The target is a universal stress protein from Cyanobacteriota.

Target sequence: MFKKILIAIDNSATSQAVFTQALSLAQQNQASLMLLHVLSGDEENSPTWIPTHMDSAYWETGAETDLDNWRKQWENYEQEGLVKLRQLIAEAHQAGIDAEFRQIAGSPGRNICHLAWSWQADLIVVGNRGHSGVKELFLGSVSNYVLHHAPCSVLTLKAAV

Starting minibinder sequence: ETVSVEPLVDSEPFEEEFRFQVDENVVLFVRITSNEEDVRIDVLVKDRERDEVLPPREIVSADLETVLRKGEVRVDFEVLDVRVDVVLEKAQ

Here is the predicted structure of the unmutated complex.
Amino acid sequence: MFKKILIAIDNSATSQAVFTQALSLAQQNQASLMLLHVLSGDEENSPTWIPTHMDSAYWETGAETDLDNWRKQWENYEQEGLVKLRQLIAEAHQAGIDAEFRQIAGSPGRNICHLAWSWQADLIVVGNRGHSGVKELFLGSVSNYVLHHAPCSVLTLKAAV
Amino acid sequence: ETVSVEPLVDSEPFEEEFRFQVDENVVLFVRITSNEEDVRIDVLVKDRERDEVLPPREIVSADLETVLRKGEVRVDFEVLDVRVDVVLEKAQ
Repeated sequence: MFKKILIAIDNSATSQAVFTQALSLAQQNQASLMLLHVLSGDEENSPTWIPTHMDSAYWETGAETDLDNWRKQWENYEQEGLVKLRQLIAEAHQAGIDAEFRQIAGSPGRNICHLAWSWQADLIVVGNRGHSGVKELFLGSVSNYVLHHAPCSVLTLKAAV
Repeated sequence: ETVSVEPLVDSEPFEEEFRFQVDENVVLFVRITSNEEDVRIDVLVKDRERDEVLPPREIVSADLETVLRKGEVRVDFEVLDVRVDVVLEKAQ
């Protein structure tokens, strides 16, 4: 049925539960997994500011120190995600499932859909938590984007409370 | 437009950087680094005609163990209408 399953992973507490359910599905289908963490800057452990445009006047007012601090915060953010991804990959391998990961900076919905297309996923698994991390009665902005733009089937999982 | 690189990867840390002139005003820098656990691809785009500063880098990371186990891992993405294809190959 499904043979290539893409799972969107974030730094939320519910991400483990979503992964566990997707791993079970992969075992039932003898599918390969792709774990994707998007470094969006919209996660609790991300820096609060991301450089997008700077001019020379900004540099002269101490911008170099701010960028160095930002780089360190961004590196910590990256590493926390990589540690989690490596743990989940190890769990998948221990369960006999072929698994890979990608960590990509950018917009979550867009990167999820693009990787699904390029890796030829036949199922995308996302949690139903909102973009801001606040639980919502409706689909979160990322889940909503993915449902409208995905190149394949999408499964939204509600994490148990 | 497509740029392609095929760096060789082994268990030792390494760093390689590739520079591509996309057109008169746009240059791509593709940097590939590895440590003991991950292979990381950083892409920077410099556009001389636009007053734009891209994020410090576009980052794609993959598992080193996967590259060594499978012998080849392909990573592709798009930056400003340029397709970047990276083929990570296990060194012989």

All structures and outcomes here are computed predictions, untested by experiment.

## Trial 1: E52D

The swap E52D shortens an acidic binder loop residue that has no lasting contact with the target. Were the binder to take it on, predicted binding would stay about the same. D52 only grazes target S56, probably too lightly to matter. The starting design remains the parent sequence, the best so far and the basis for the next swap.

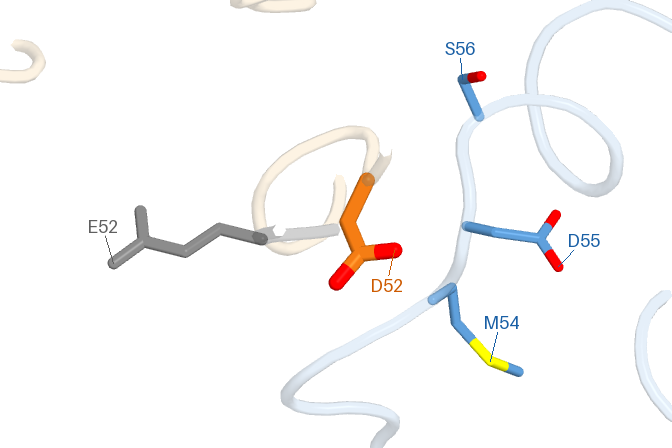
E52D near target M54, D55 and S56, with the old side chain gray, the new one orange and target residues blue. Throughout, dashed lines are the polar contacts of just the one model drawn; only those that persist from model to model count as bonds in the text.

## Trial 2: E52Q/V53M

These swaps neutralize E52 and lengthen V53, which brushes target T52 and M54. Predicted affinity is essentially unchanged, and the parent sequence stands. Neither new residue holds a contact. Elsewhere, binder D76 gains a hydrogen bond to target H114 and binder R83 settles against target W117, while binder D38 leaves target L82. These changes may offset one another.

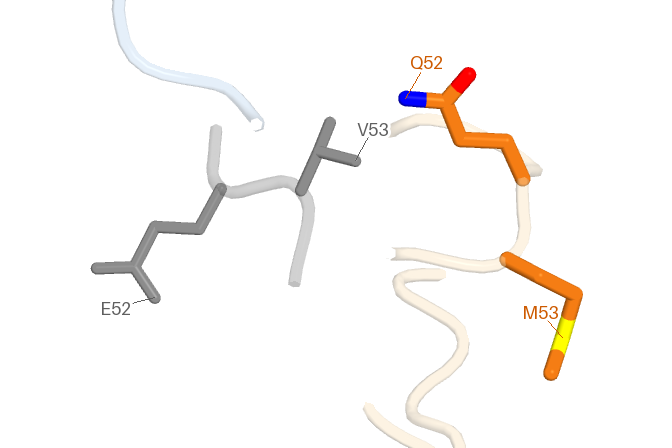
The binder swaps E52Q/V53M.

## Trial 3: K70A

K70A removes the charge from a binder helix residue that forms salt bridges with target D98 and E100. Taken on its own, it appears to disfavor binding in the prediction and is dropped. The variant cannot be placed reliably on the target, plausibly because alanine offers nothing to this acidic patch.

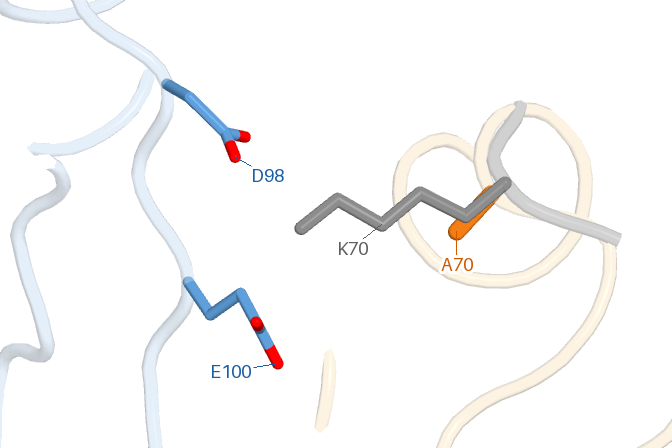
K70A overlaid on the parent's pose, with target D98 and E100.

## Trial 4: V22I/L54P

Neither V22, in binder strand 2, nor L54, in a loop, touches the target consistently. V22I/L54P is predicted to improve binding, and both swaps enter the parent sequence. I22 still has no regular partner, but P54 rests against target W59. Proline stiffens loops and fits well against aromatic rings, which may help, although neither swap is tested alone.

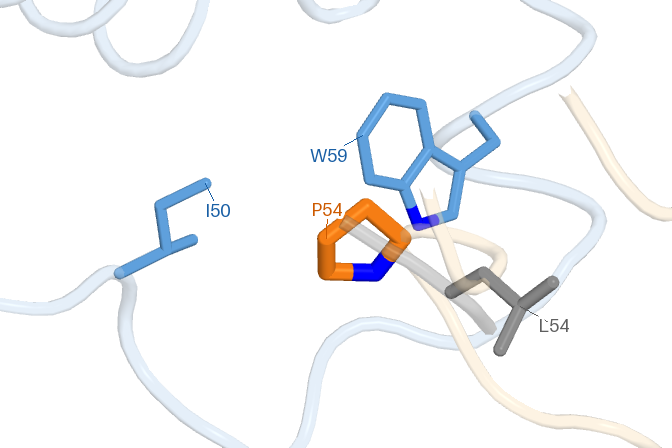
L54P with target I50 and W59.

## Trial 5: I59A

I59A trims a residue in binder strand 5 whose backbone hydrogen-bonds to that of target A105. The variant is predicted to preserve affinity and is not adopted. A59 keeps the bond, though binder D38 loses its packing against target L82. The backbone seems to matter more here than the side chain.

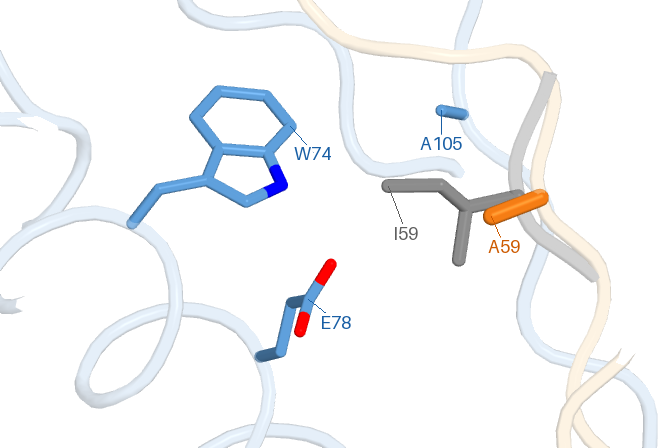
I59A with target W74, E78 and A105.

## Trial 6: A62V

A62V enlarges a strand 5 residue that just reaches target F101 and R102. Modeling suggests that the binder gains affinity, and the swap is kept. V62 now packs against target R102. Valine favors strand conformations, and its extra methyl groups probably fill space that alanine leaves open.

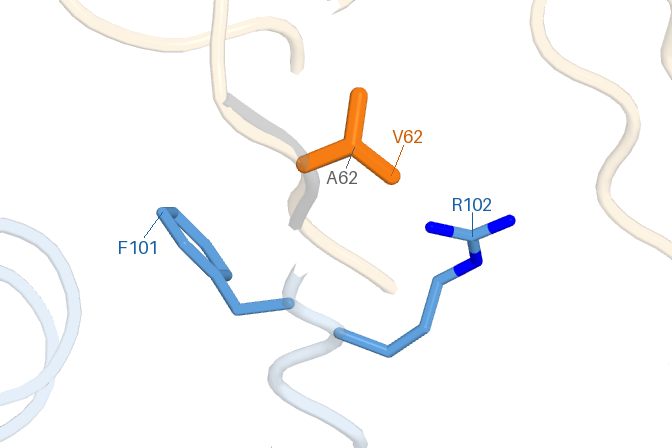
A62V with target F101 and R102.

## Trial 7: F77G

F77G removes a side chain in binder strand 6 that only skims target H114. Were the binder to take this swap, the expected result would be a large loss of binding, so F77 stays. No dependable complex emerges. So light a contact hardly explains the loss; more likely, the ring supports the binder's fold and glycine loosens the strand.

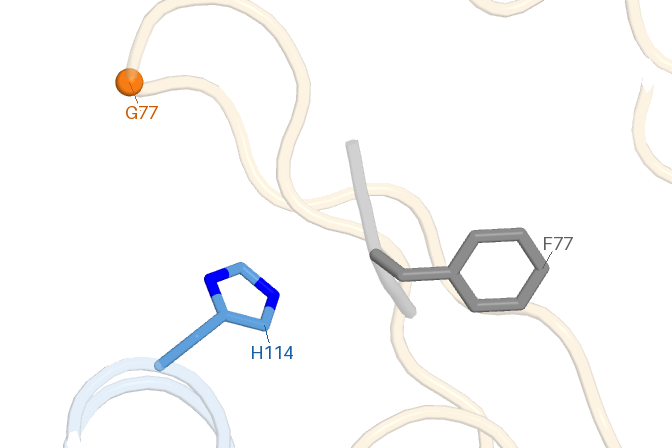
F77G overlaid on the parent's pose, with target H114.

## Trial 8: E37L

E37L replaces a binder loop glutamate that both packs against target R86 and forms a salt bridge with it. Predicted affinity improves, and L37 joins the parent sequence. The packing survives without the bridge. Leucine may suit the hydrocarbon stretch of the arginine, while neighboring binder D38 remains available to pair with its charge.

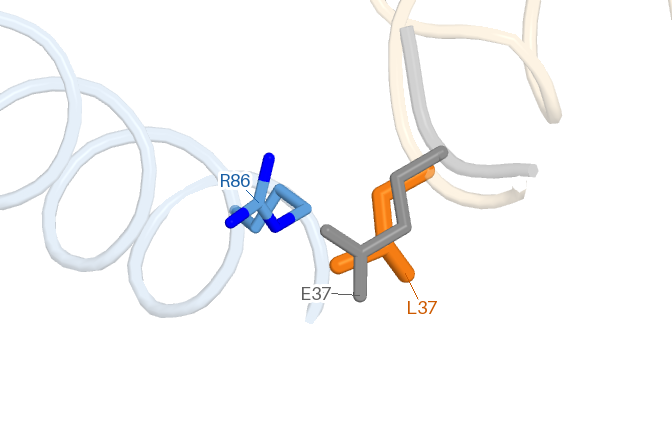
E37L with target R86.

## Trial 9: S61T

S61T adds a methyl group to a strand 5 residue bonded, backbone to backbone, with target Q103. On its own, it appears neutral for predicted binding and is left out. T61 keeps the hydrogen bond and adds packing against target L82, apparently too little to make a difference.

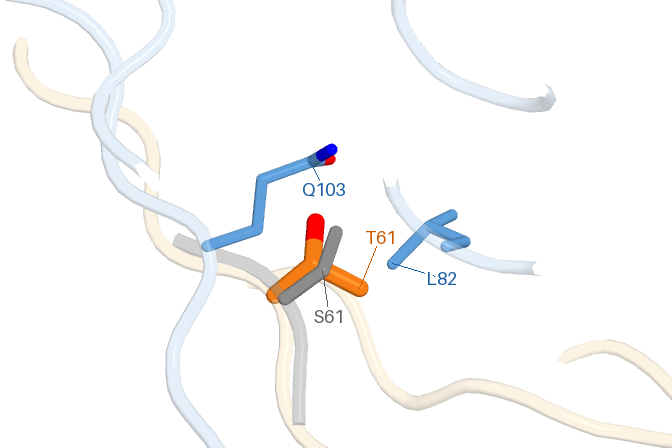
S61T with target L82 and Q103.

## Trial 10: P54K/K70V

In the current parent sequence, P54 has no persistent contact, while K70 pairs with target D98 and E100 and also lies against the latter. P54K/K70V is predicted to impair binding severely and is discarded. The variant finds no convincing placement. Losing the salt bridges is a likely cause, as with K70A, though losing the proline may contribute.

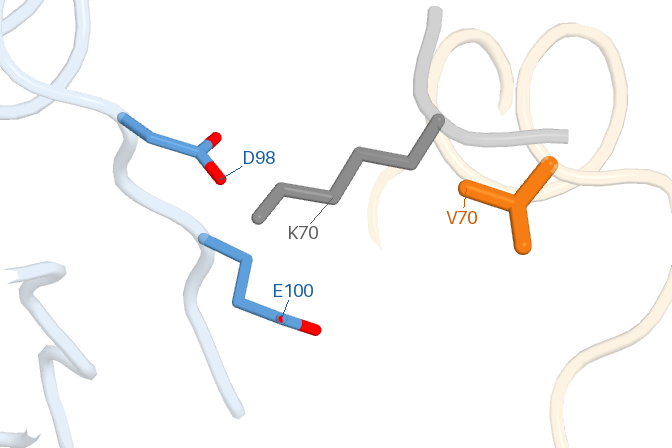
K70V with target D98 and E100.

## Trial 11: R69D

R69D reverses the charge of a binder helix residue that forms a salt bridge with target D98 and a hydrogen bond to the backbone of target A99. The variant is predicted to lower affinity sharply, so R69 stays. D69 holds neither contact, presumably because it is shorter and is repelled by the acidic patch.

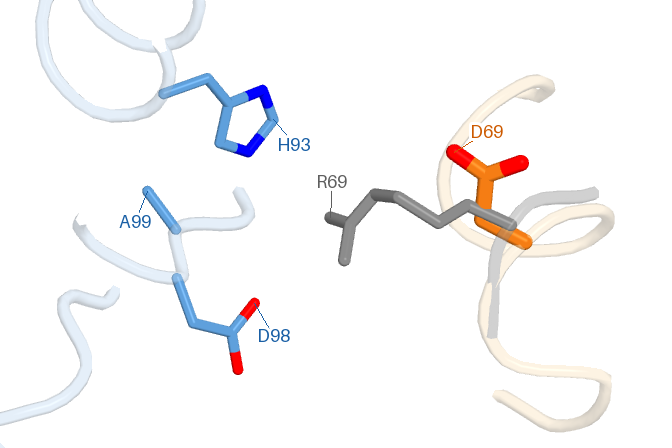
R69D with target H93, D98 and A99.

## Trial 12: V75W

V75W puts a large ring in binder strand 6, where valine only brushes target R102. Modeling suggests that the binder loses affinity, and the swap is rejected. W75 touches that arginine just as lightly, so the contacts do not explain the loss. Tryptophan may crowd the binder's own structure.

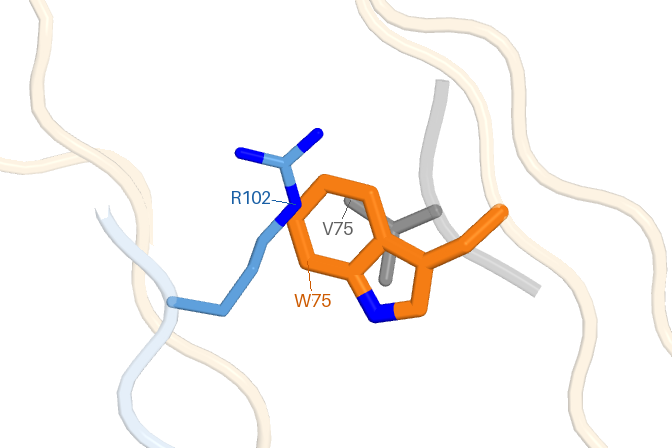
V75W with target R102.

## Trial 13: D63Y

D63Y replaces a small acidic residue in strand 5 that sits against target F101. Were the binder to adopt it, predicted binding would fall steeply, so D63 stays. The variant has no well-defined bound position. Although an aromatic partner might seem to suit phenylalanine, tyrosine may be too bulky here, and it removes a negative charge near target R86.

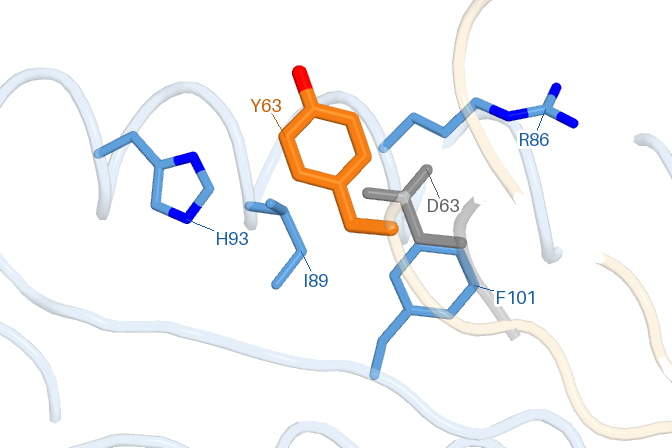
D63Y with target R86, I89, H93 and F101.

## Trial 14: F29D/R57Y/E58T/S61T

Of these binder residues, F29 and R57 lack stable contacts, E58 forms a salt bridge with target R110, and S61 pairs with the backbone of target Q103. Predicted affinity improves after the swaps, and all four enter the parent sequence.

The binder shifts on the target. Y57 lies against target T52, while T61 keeps its backbone bond and packs against target L82. T58 gives up the salt bridge and grazes target E78 and A105, and D29 has no regular partner. Better packing along strand 5 may explain the gain, but no single swap can be credited, and S61T alone is predicted to be neutral.

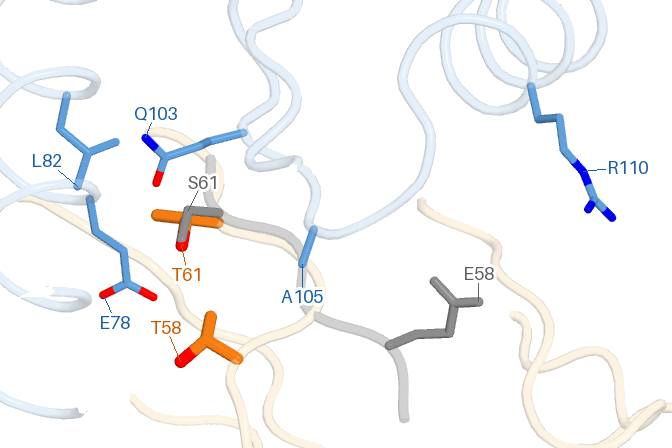
E58T/S61T with target E78, L82, Q103, A105 and R110.

## Trial 15: E52K/P54S/E65Q/R74E

Binder P54 now rests on target T52, while binder E52, E65 and R74 lightly touch target W59, H93 and R102, respectively. Taken together, the swaps appear neutral for predicted binding and are not kept.

K52 and S54 both pack against target W59, and K52 also hydrogen-bonds to its backbone. Q65 holds no contact, and E74 still skims target R102. Elsewhere, binder Y57 meets target P51 and binder R83 meets target H114. The added contacts bring no clear gain, perhaps because the loop is less rigid without proline.

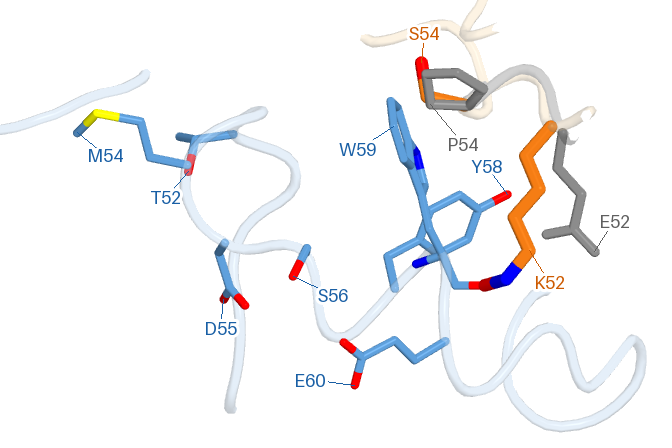
E52K/P54S with nearby target residues, including T52, M54 and W59.

## Trial 16: V60Q/T61W/D63W/V75D

Binder V60 packs against target I104, and T61 touches target L82 while pairing with target Q103. Binder D63 lies against target F101 and now forms a salt bridge with target R86, while V75 grazes target R102. The four swaps are predicted to impair binding greatly, and none is kept. No reliable complex is found. Burying polar groups and forcing tryptophans into the paired strand could each be responsible.

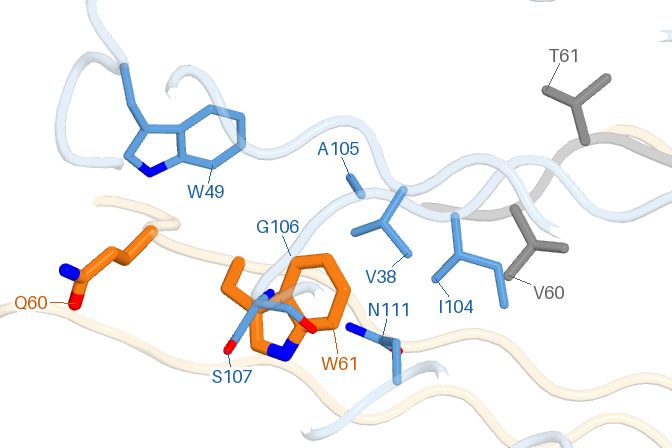
V60Q/T61W overlaid on the parent's pose, with target residues including W49, I104 and A105.

## Trial 17: F18Y/R74D

Binder F18, in strand 2, has no lasting target contact, and R74, in strand 6, just reaches target R102. Variant F18Y/R74D is predicted to preserve affinity, and the parent sequence stands. Y18 gains no partner, while D74 makes a backbone hydrogen bond with target R102. Binder D76 also meets target S118, and binder E78 meets target H114. As in trial 15, an acid is tolerated at position 74, suggesting that its charge matters little.

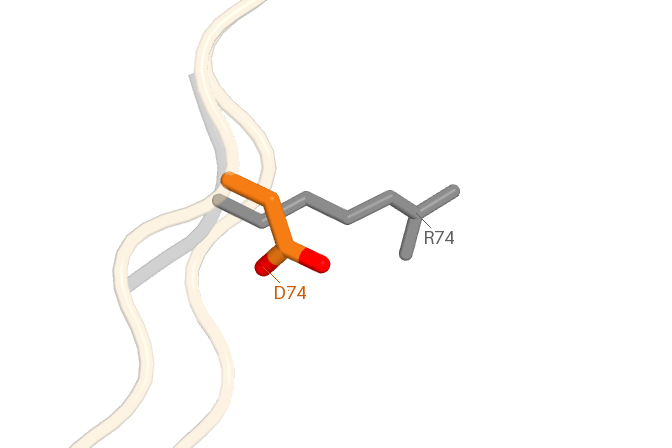
The binder swap R74D.

## Trial 18: V75D

V75D, now alone, puts a charge where valine only brushes target R102. Modeling suggests that the binder loses much of its affinity, so V75 stays. The variant cannot be positioned with confidence. Since both tryptophan and aspartate fare poorly, the binder's fold probably needs a compact hydrophobic residue here.

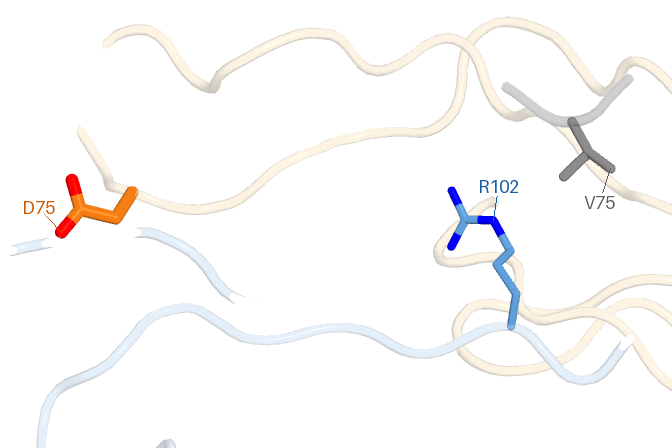
V75D overlaid on the parent's pose, with target R102.

## What the predictions favor

The best design is that of trial 14. It carries V22I/F29D/E37L/L54P/R57Y/E58T/S61T/A62V and is predicted to bind far better than the start.

Final sequence: ETVSVEPLVDSEPFEEEFRFQIDENVVLDVRITSNELDVRIDVLVKDRERDEVPPPYTIVTVDLETVLRKGEVRVDFEVLDVRVDVVLEKAQ

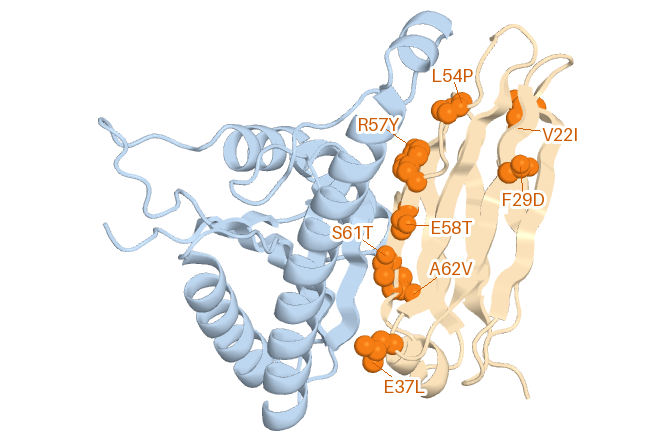
The final complex, with the target pale blue, the binder pale orange and side chains that differ from the start as orange spheres.

The predictions favor a binder strand that pairs with the target's own, with backbone bonds from binder positions 59 and 61 to target A105 and Q103. Either isoleucine or alanine serves at 59, and serine or threonine at 61. Compact side chains complete the fit: V60 against target I104, V62 against target R102, and D63 by target F101 and R86. Nearby, P54 and Y57 cover target T52, though each arrives with other swaps and its own value is uncertain.

Around this strand, the predictions favor complementary charges: basic R69 and K70 at the target's D98 and E100 patch, acidic D38 at target R86, and R40 at target E78. At binder position 37, however, leucine is preferred to a salt-bridging glutamate. The changes to avoid are removing the positive charge at binder position 69 or 70, placing a bulky aromatic at 63, and stripping F77 or making V75 large or charged, since these two probably support the fold that presents the interface.